# A nanobody against ADP-ribosyl-(dinitrogen reductase) hydrolase

Target, ADP-ribosyl-(dinitrogen reductase) hydrolase from Betaproteobacteria: MAGKTPPVTESEIVQYFANRTGKDLIDTRAQHLTNPLTRWFIAETDFGRNLKVAYMPTNSGIVIKSAYDPNATELRIYKKVGLP

Starting nanobody (numbered sequentially, like the target): QVQLVESGGGSVQAGGSLRLSCAASGRTFSINYMAWFRQAPGKERENVAVIEWSGGSAYYAESVKGRFTISRDNAKNTVYLQMNSLKPEDTAVYYCAAIILRRIGGDLHINIDYWGQGTQVTVSS

Computed backbone of the complex, before any changes:
Amino acid sequence: MAGKTPPVTESEIVQYFANRTGKDLIDTRAQHLTNPLTRWFIAETDFGRNLKVAYMPTNSGIVIKSAYDPNATELRIYKKVGLP
Amino acid sequence: QVQLVESGGGSVQAGGSLRLSCAASGRTFSINYMAWFRQAPGKERENVAVIEWSGGSAYYAESVKGRFTISRDNAKNTVYLQMNSLKPEDTAVYYCAAIILRRIGGDLHINIDYWGQGTQVTVSS
């Protein structure tokens, strides 16, 4: 997760999953490149940083493919289609 | 490689309290986080609370913030879930899980393969 400022830490990824309030969505950008399909949602860290994480669920856990701060458009879409 | 045993479940009236315990044994030095999950009938398993194994920082699902406290006892390799102000919607089987982070092929893997057998919590109105 290097190359983005600030980099997303492992602790922030754990907080992201713990703080989930909405449903995950299938990542259509990566649909043909992954098996199982990559999923994502938006959630905050404990300090208010919004994250979008692309991940693959597996039988034994989760594989993280990318993690970054979502842009304003991604936040608006998730509030519309991902939250109850 | 890691064994987890929950205890402390039971029945309680709404507004009451319970304390769950999860004792870890085996290769516990590899654990990065301990977590409590719960599963109500007909619902998917959901995360309740997470605690860093070494640092003690804790994170909570919104539905339990202010009511539940996760903690650990380093000497006993045990984590606890103190559940206060219990509500009927807290009724579920509660599971303890060990979370192990590994980097494989450049990807972060979050292993959640080690679970306890579960302990029933029933909150009556």
């Amino acid at each position: 997760m290097a190359g983005k400022t600030p980099p997303v830490t492992e602790s922030e990824i754990v907080q992201y999953f713990a703080n989930r309030t909405g449903k995950d969505l299938i990542d259509t950008r990566a649909q043909h490149l992954t098996n199982p399909l990559t999923r994502w949602f938006i959630a905050e860290t404990d300090f208010g940083r919004n994250l979008k994480v692309a991940y693959m669920p597996t039988n034994s856990g989760i594989v993280i493919k990318s993690a970054y701060d979502p842009n304003a458009t991604e936040l608006r879409i998730y509030k519309k289609v991902g939250l109850p | 490689q890691v064994q987890l045993v929950e205890s402390g479940g039971g029945s309680v009236q709404a507004g009451g309290s319970l304390r769950l315990s999860c004792a870890a044994s085996g290769r516990t030095f590899s654990i990065n986080y301990m977590a409590w999950f719960r599963q109500a009938p007909g619902k998917e398993r959901e995360n309740v609370a997470v605690i860093e194994w070494s640092g003690g920082s804790a994170y909570y699902a919104e539905s339990v913030k202010g009511r539940f406290t996760i903690s650990r006892d380093n000497a006993k390799n045990t984590v606890y879930l103190q559940m206060n102000s219990l509500k009927p919607e807290d009724t579920a089987v509660y599971y303890c899980a060990a979370i192990i982070l590994r980097r494989i092929g450049g990807d972060l893997h979050i292993n959640i393969d080690y679970w306890g057998q579960g302990t029933q919590v029933t909150v009556s109105s």

Every structure and outcome here was predicted by computation, and no binding was measured.

## Round 1: D107L

Asp107, in the binder's CDR3, lay against the target's Val63 and Lys65 and formed a salt bridge with the lysine. With leucine there, the design ranked about the same. Leu107 kept only the Val63 contact, which suggests the salt bridge was dispensable. The starting design remained the template, the best so far and the base for the next swap.

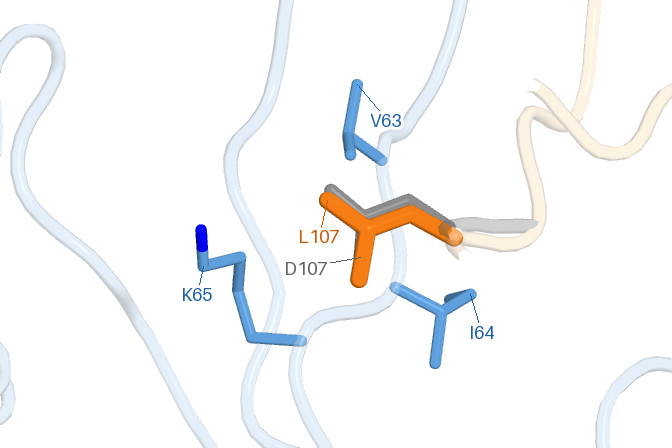
D107L beside Val63, Ile64 and Lys65, with the old side chain gray, the new one orange and target residues blue. Dashes in these pictures mark polar contacts in a single prediction; the text counts only contacts that most of the models share.

## Round 2: L108E and H109R

In CDR3, Leu108 touched the target's Glu10 and Ile64 and paired with the Ile64 backbone, while His109 rested on Val63. The variant ranked far worse and could not be placed reliably on the target. Glutamate would put a negative charge near Glu10 and a greasy isoleucine, a plausible problem, though Arg109 may also have contributed.

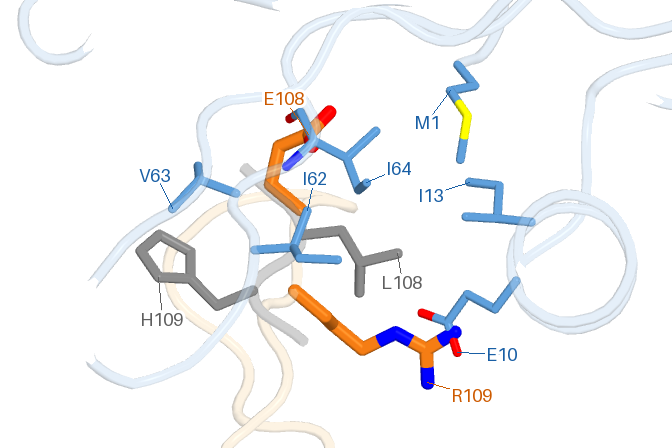
L108E and H109R laid onto the earlier pose, near target Glu10, Val63 and Ile64.

## Round 3: I112A

The binder's Ile112, further along CDR3, made a backbone hydrogen bond with Ser60 in a target loop. Alanine left the ranking essentially unchanged, and the template stayed. The bond survived, probably because it needs no particular side chain. Elsewhere, binder Ile110 gained packing on target Ile62, and binder Asp113 lost its contact with Ser60.

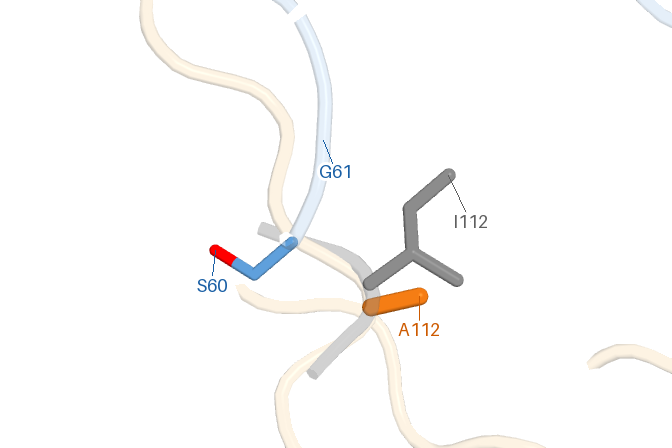
I112A next to the target's Ser60 and Gly61.

## Round 4: I110Y and I112Y

Ile110 of CDR3 paired with the backbone of target Ile62 and leaned on Ile64, while Ile112 held the Ser60 backbone. The double tyrosine ranked better and became the template.

Both backbone bonds persisted. Tyr110 kept the Ile64 contact and reached the target's helix, touching Ile13 and hydrogen-bonding to the Glu10 backbone. Tyr112 lay over Gly61 and Ile62. The binder's framework Lys65 also gained a salt bridge with target Asp46, while Leu108 lost touch with Glu10. Tyrosine's long ring and polar tip seem suited to spanning strand and helix, but either swap could explain the gain.

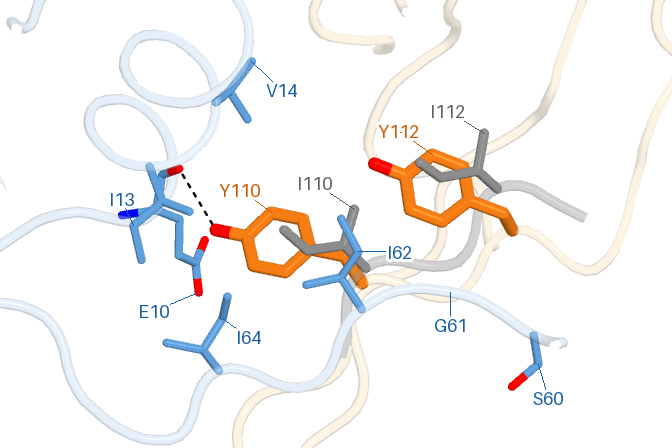
I110Y and I112Y among target Glu10, Ile13, Ser60, Gly61, Ile62 and Ile64.

## Round 5: Y33F and Y110I

Tyr33 in CDR1 sat against Val14 of the target helix, and Tyr110 linked that helix to the strand. Replacing both made the design rank far worse. Phe33 still touched Val14 and added Ser11. Ile110 met Phe17 and Ile64 but lost Ile13 and the bond to Glu10, and the salt bridge to target Asp46 disappeared. Weaker anchoring on the helix is a likely cause, though the missing hydroxyl at 33 could matter too.

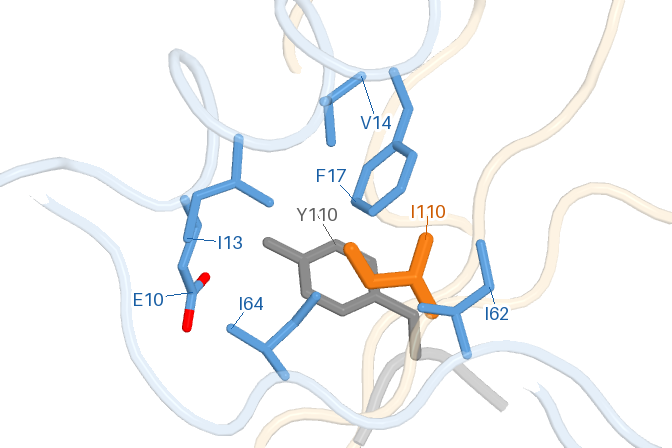
Y110I with target Glu10, Ile13, Phe17 and Ile64.

## Round 6: E52G

Glu52 in CDR2 only grazed the target's Ser11. The glycine variant ranked worse, and Gly52 made no lasting contact. So faint an interaction hardly explains the drop; glycine may instead have loosened CDR2.

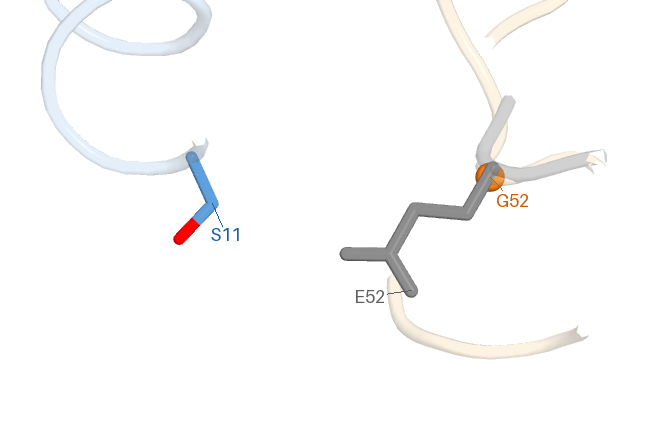
E52G near the target's Ser11.

## Round 7: Y33L and L101F

The binder's Tyr33 rested on target Val14, and Leu101 of CDR3 on Glu10. This pair ranked far worse, with no trustworthy binding pose. Losing the flat ring at 33 or adding bulk at 101 might have spoiled the fit against the helix, but this round could not separate the two.

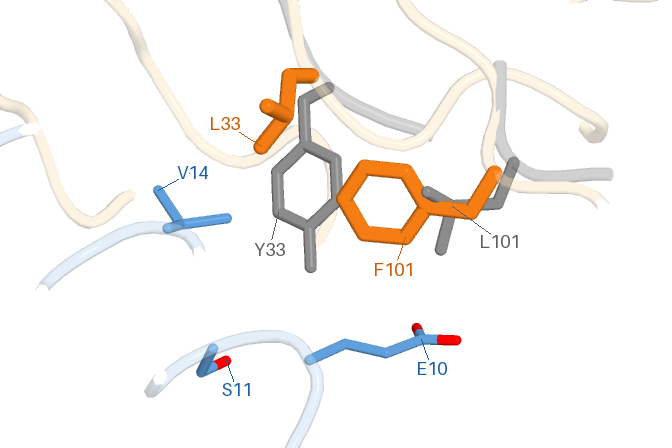
Y33L and L101F by target Glu10, Ser11 and Val14.

## Round 8: L108I and Y110L

The binder's Leu108 held target Ile64 through both side chain and backbone, while Tyr110 reached Glu10, Ile13, Ile62 and Ile64. The result ranked far worse, and its position on the target was uncertain. Although both replacements are hydrophobic, isoleucine branches closer to the backbone and leucine lacks tyrosine's reach and hydroxyl, so shape may count as much as greasiness here.

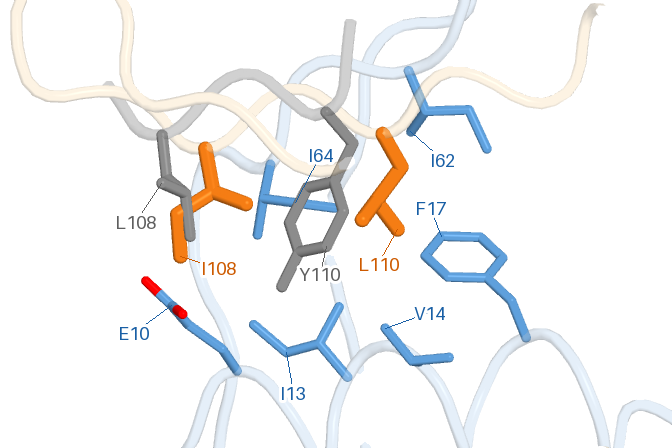
L108I and Y110L near target Glu10, Ile13, Ile62 and Ile64.

## Round 9: Y110W and Y112S

The binder's Tyr110 was bonded to the target's Glu10 backbone, and Tyr112 covered Gly61 and Ile62. Together the swaps ranked far worse. Both positions kept their backbone pairing. Trp110 touched Ile13, Val14 and Ile62 but gave up Ile64 and the Glu10 bond, while Ser112 covered nothing. Backbone bonds alone apparently could not offset those losses.

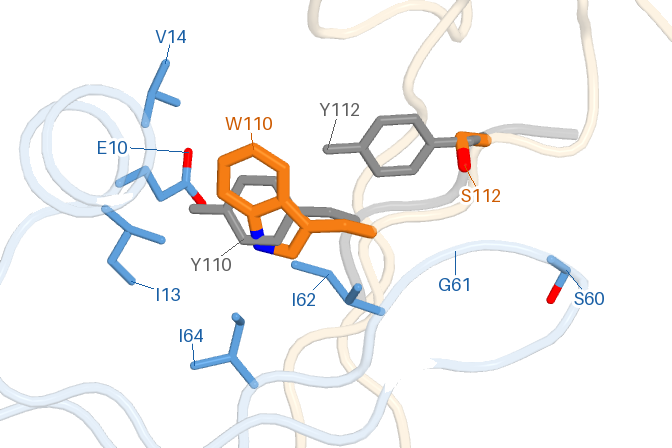
Y110W and Y112S with target Glu10, Ile13, Val14, Gly61 and Ile62.

## Round 10: D107E and Y110I

Binder Asp107 met target Val63 and Lys65, and Tyr110 extended from the strand to the helix. The design ranked worse with these swaps. Glu107 reproduced the aspartate's contacts, salt bridge included. Ile110 held only the strand, and the salt bridge to target Asp46 vanished again. As in round 5, losing tyrosine's hold on the helix is a reasonable suspect, although that swap was never tested alone.

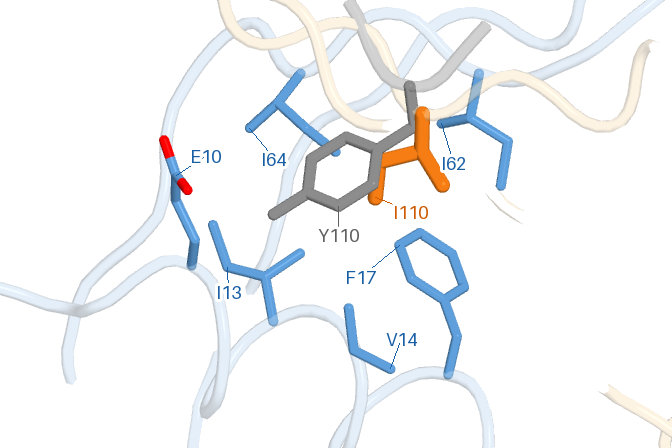
Y110I shown with target Glu10, Ile13, Ile62 and Ile64.

## Round 11: V50F and R103Y

Val50 in CDR2 touched target Val14. Arg103 in CDR3 had formed a salt bridge with Glu10 in the starting design but had no stable contact in the template. This variant ranked better and took over as the template.

Phe50 covered Ala18 as well as Val14, and the binder's Tyr33 now lay against Glu10 and hydrogen-bonded to it. Tyr103 found no consistent partner. A larger ring over the helix's small nonpolar side chains is an appealing explanation, but an indirect contribution from Tyr103 cannot be excluded.

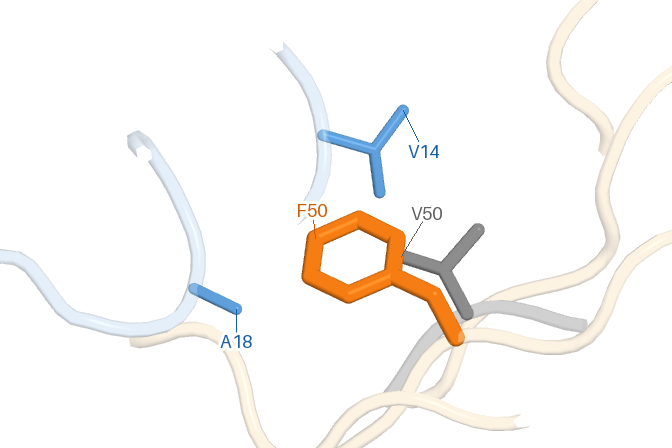
V50F facing the target's Val14 and Ala18.

## Round 12: Y59E and L108Q

Tyr59 in CDR2 lay on target Gln15, and Leu108 on Ile64. With both replaced, the design ranked far worse and no dependable pose emerged. Glutamine is probably a poor partner for Ile64, and glutamate at 59 would lose the ring while possibly repelling the target's nearby Asp46.

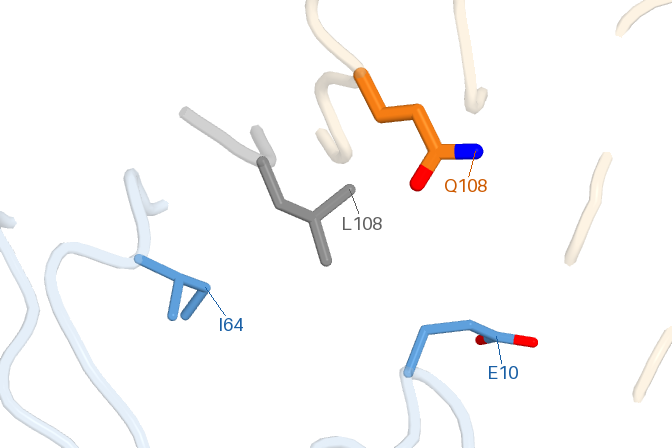
L108Q laid onto the earlier pose, beside target Glu10 and Ile64.

## Round 13: L101N

The binder's Leu101 pressed against target Glu10. Asparagine ranked far worse, leaving the docking in doubt. Since this swap came alone, position 101 clearly mattered to the prediction. Leucine may cover the nonpolar stem of the glutamate or support the CDR3 loop, jobs a polar amide would do poorly.

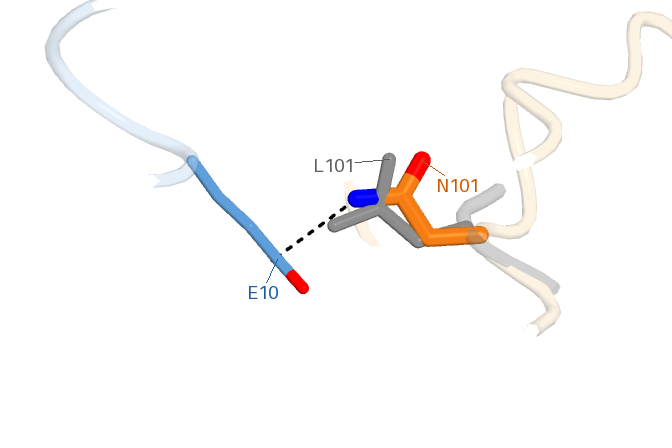
L101N next to the target's Glu10.

## Round 14: L101S and D107E

Binder Leu101 contacted target Glu10, while Asp107 engaged Val63 and Lys65. The combination ranked worse. Glu107 preserved the old contacts, and Ser101 made a hydrogen bond with Glu10. However, Tyr33 stopped packing on that glutamate and Tyr110 lost its bond to the Glu10 backbone. The new polar contact may have been a poor trade, though Glu107, also present in round 10, could share the blame.

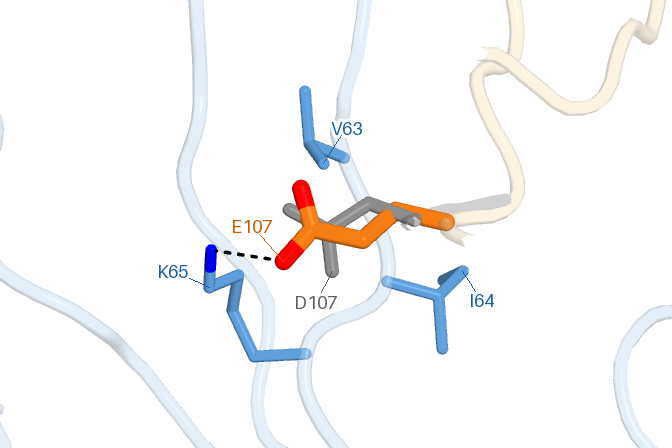
D107E alongside target Val63, Ile64 and Lys65.

## Round 15: L101F and Y110W

Binder Leu101 touched target Glu10, and Tyr110 now contacted Glu10, Ile13, Val14, Ile62 and Ile64. The larger side chains ranked about level with the template, which was retained.

Phe101 stayed on Glu10. Trp110 lost the Glu10 bond and Ile64 but packed on Ile13, Val14, Phe17 and Ile62. The binder's Tyr103 formed a hydrogen bond with Glu10 as Tyr33 let go. Gains and losses seem to have balanced. Both swaps were tolerated here, hinting that their partners in rounds 7 and 9, or the older template, accounted for those drops.

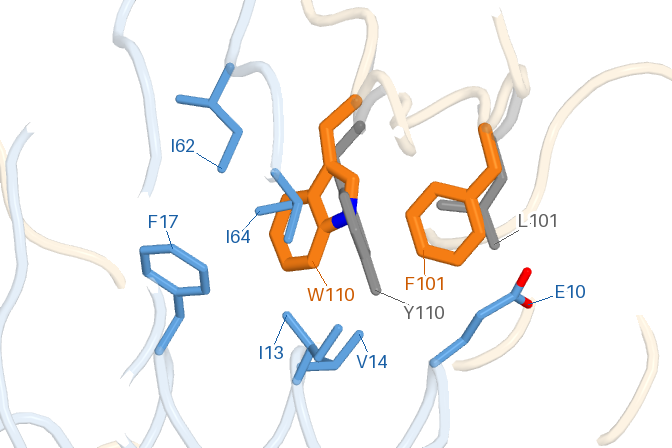
L101F and Y110W among target Glu10, Ile13, Val14, Phe17 and Ile62.

## Round 16: Y59S and L108V

The binder's Tyr59 covered target Gln15, and Leu108 covered Ile64. Shrinking both gave a design that ranked far worse. Ser59 left Gln15 and hydrogen-bonded to Asp46, while Val108 kept only its backbone bond with Ile64. Binder Tyr33 switched its hydrogen bonding from Glu10 to Ser11. The new polar contacts probably could not replace the lost packing.

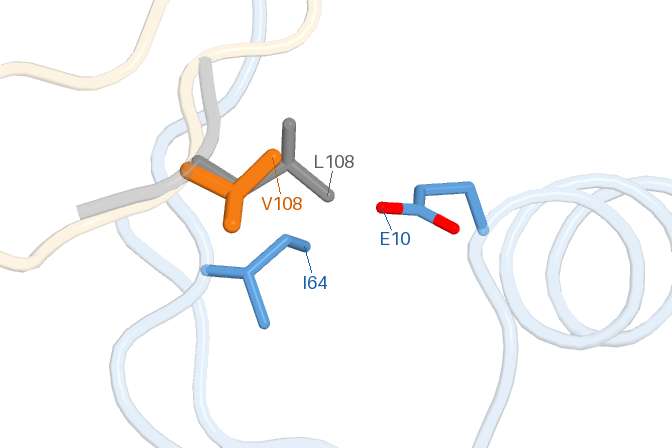
L108V near the target's Glu10 and Ile64.

## Round 17: Y112L

In this template, Tyr112 bonded to the target's Ser60 backbone and lay on Gly61. Leucine ranked better and was carried forward. It made the same contacts, and binder Leu108 regained its packing on Glu10. These contacts do not fully explain the gain; leucine may simply cover Gly61 while letting CDR3 settle more comfortably.

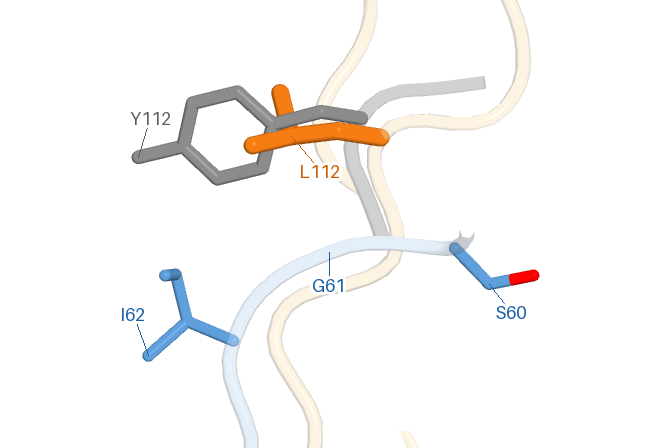
Y112L beside target Ser60, Gly61 and Ile62.

## What this target wants from a binder

The best design came from round 17 and differed from the start by V50F, R103Y, I110Y and I112L. It ranked far better than the starting nanobody, with a confidently predicted interface.

Final sequence: QVQLVESGGGSVQAGGSLRLSCAASGRTFSINYMAWFRQAPGKERENVAFIEWSGGSAYYAESVKGRFTISRDNAKNTVYLQMNSLKPEDTAVYYCAAIILRYIGGDLHYNLDYWGQGTQVTVSS

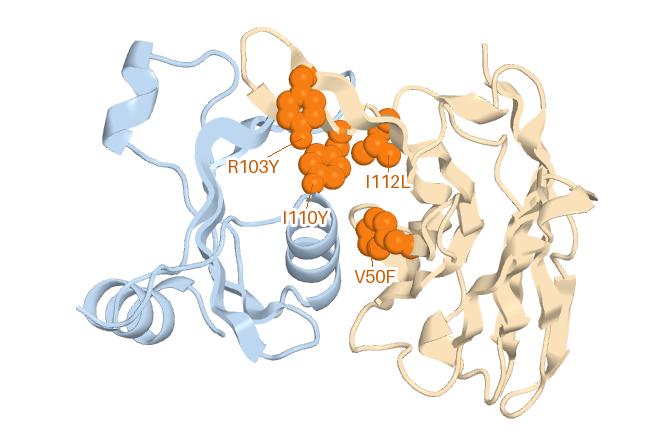
The final complex, with the target pale blue, the binder pale orange and side chains that differ from the start as orange spheres.

The predictions favored a binder that held both the target's strand and its neighboring helix. Along the strand and adjoining loop, binder positions 108, 110 and 112 made backbone bonds with Ile64, Ile62 and Ser60. Leucine was favored at 108, where every replacement ranked far worse, though always with a second swap. Position 110 favored a large aromatic that reached the helix: tyrosine, or tryptophan in one combination. Leucine outranked tyrosine at 112.

On the helix, the predictions favored a nonpolar side chain at binder position 101 against Glu10, and the best design placed rings at 33, 50 and 59 over Val14, Ala18 and Gln15. Charge seemed less important, since the salt bridge from Asp107 could be removed and the one from Arg103 was absent from the best design.

The predictions argued against polar residues at 101 and glycine at 52. With less certainty, because the swaps came in pairs, they also disfavored polar or beta-branched residues at 108, aliphatic ones at 110, and replacing Tyr33 or Tyr59.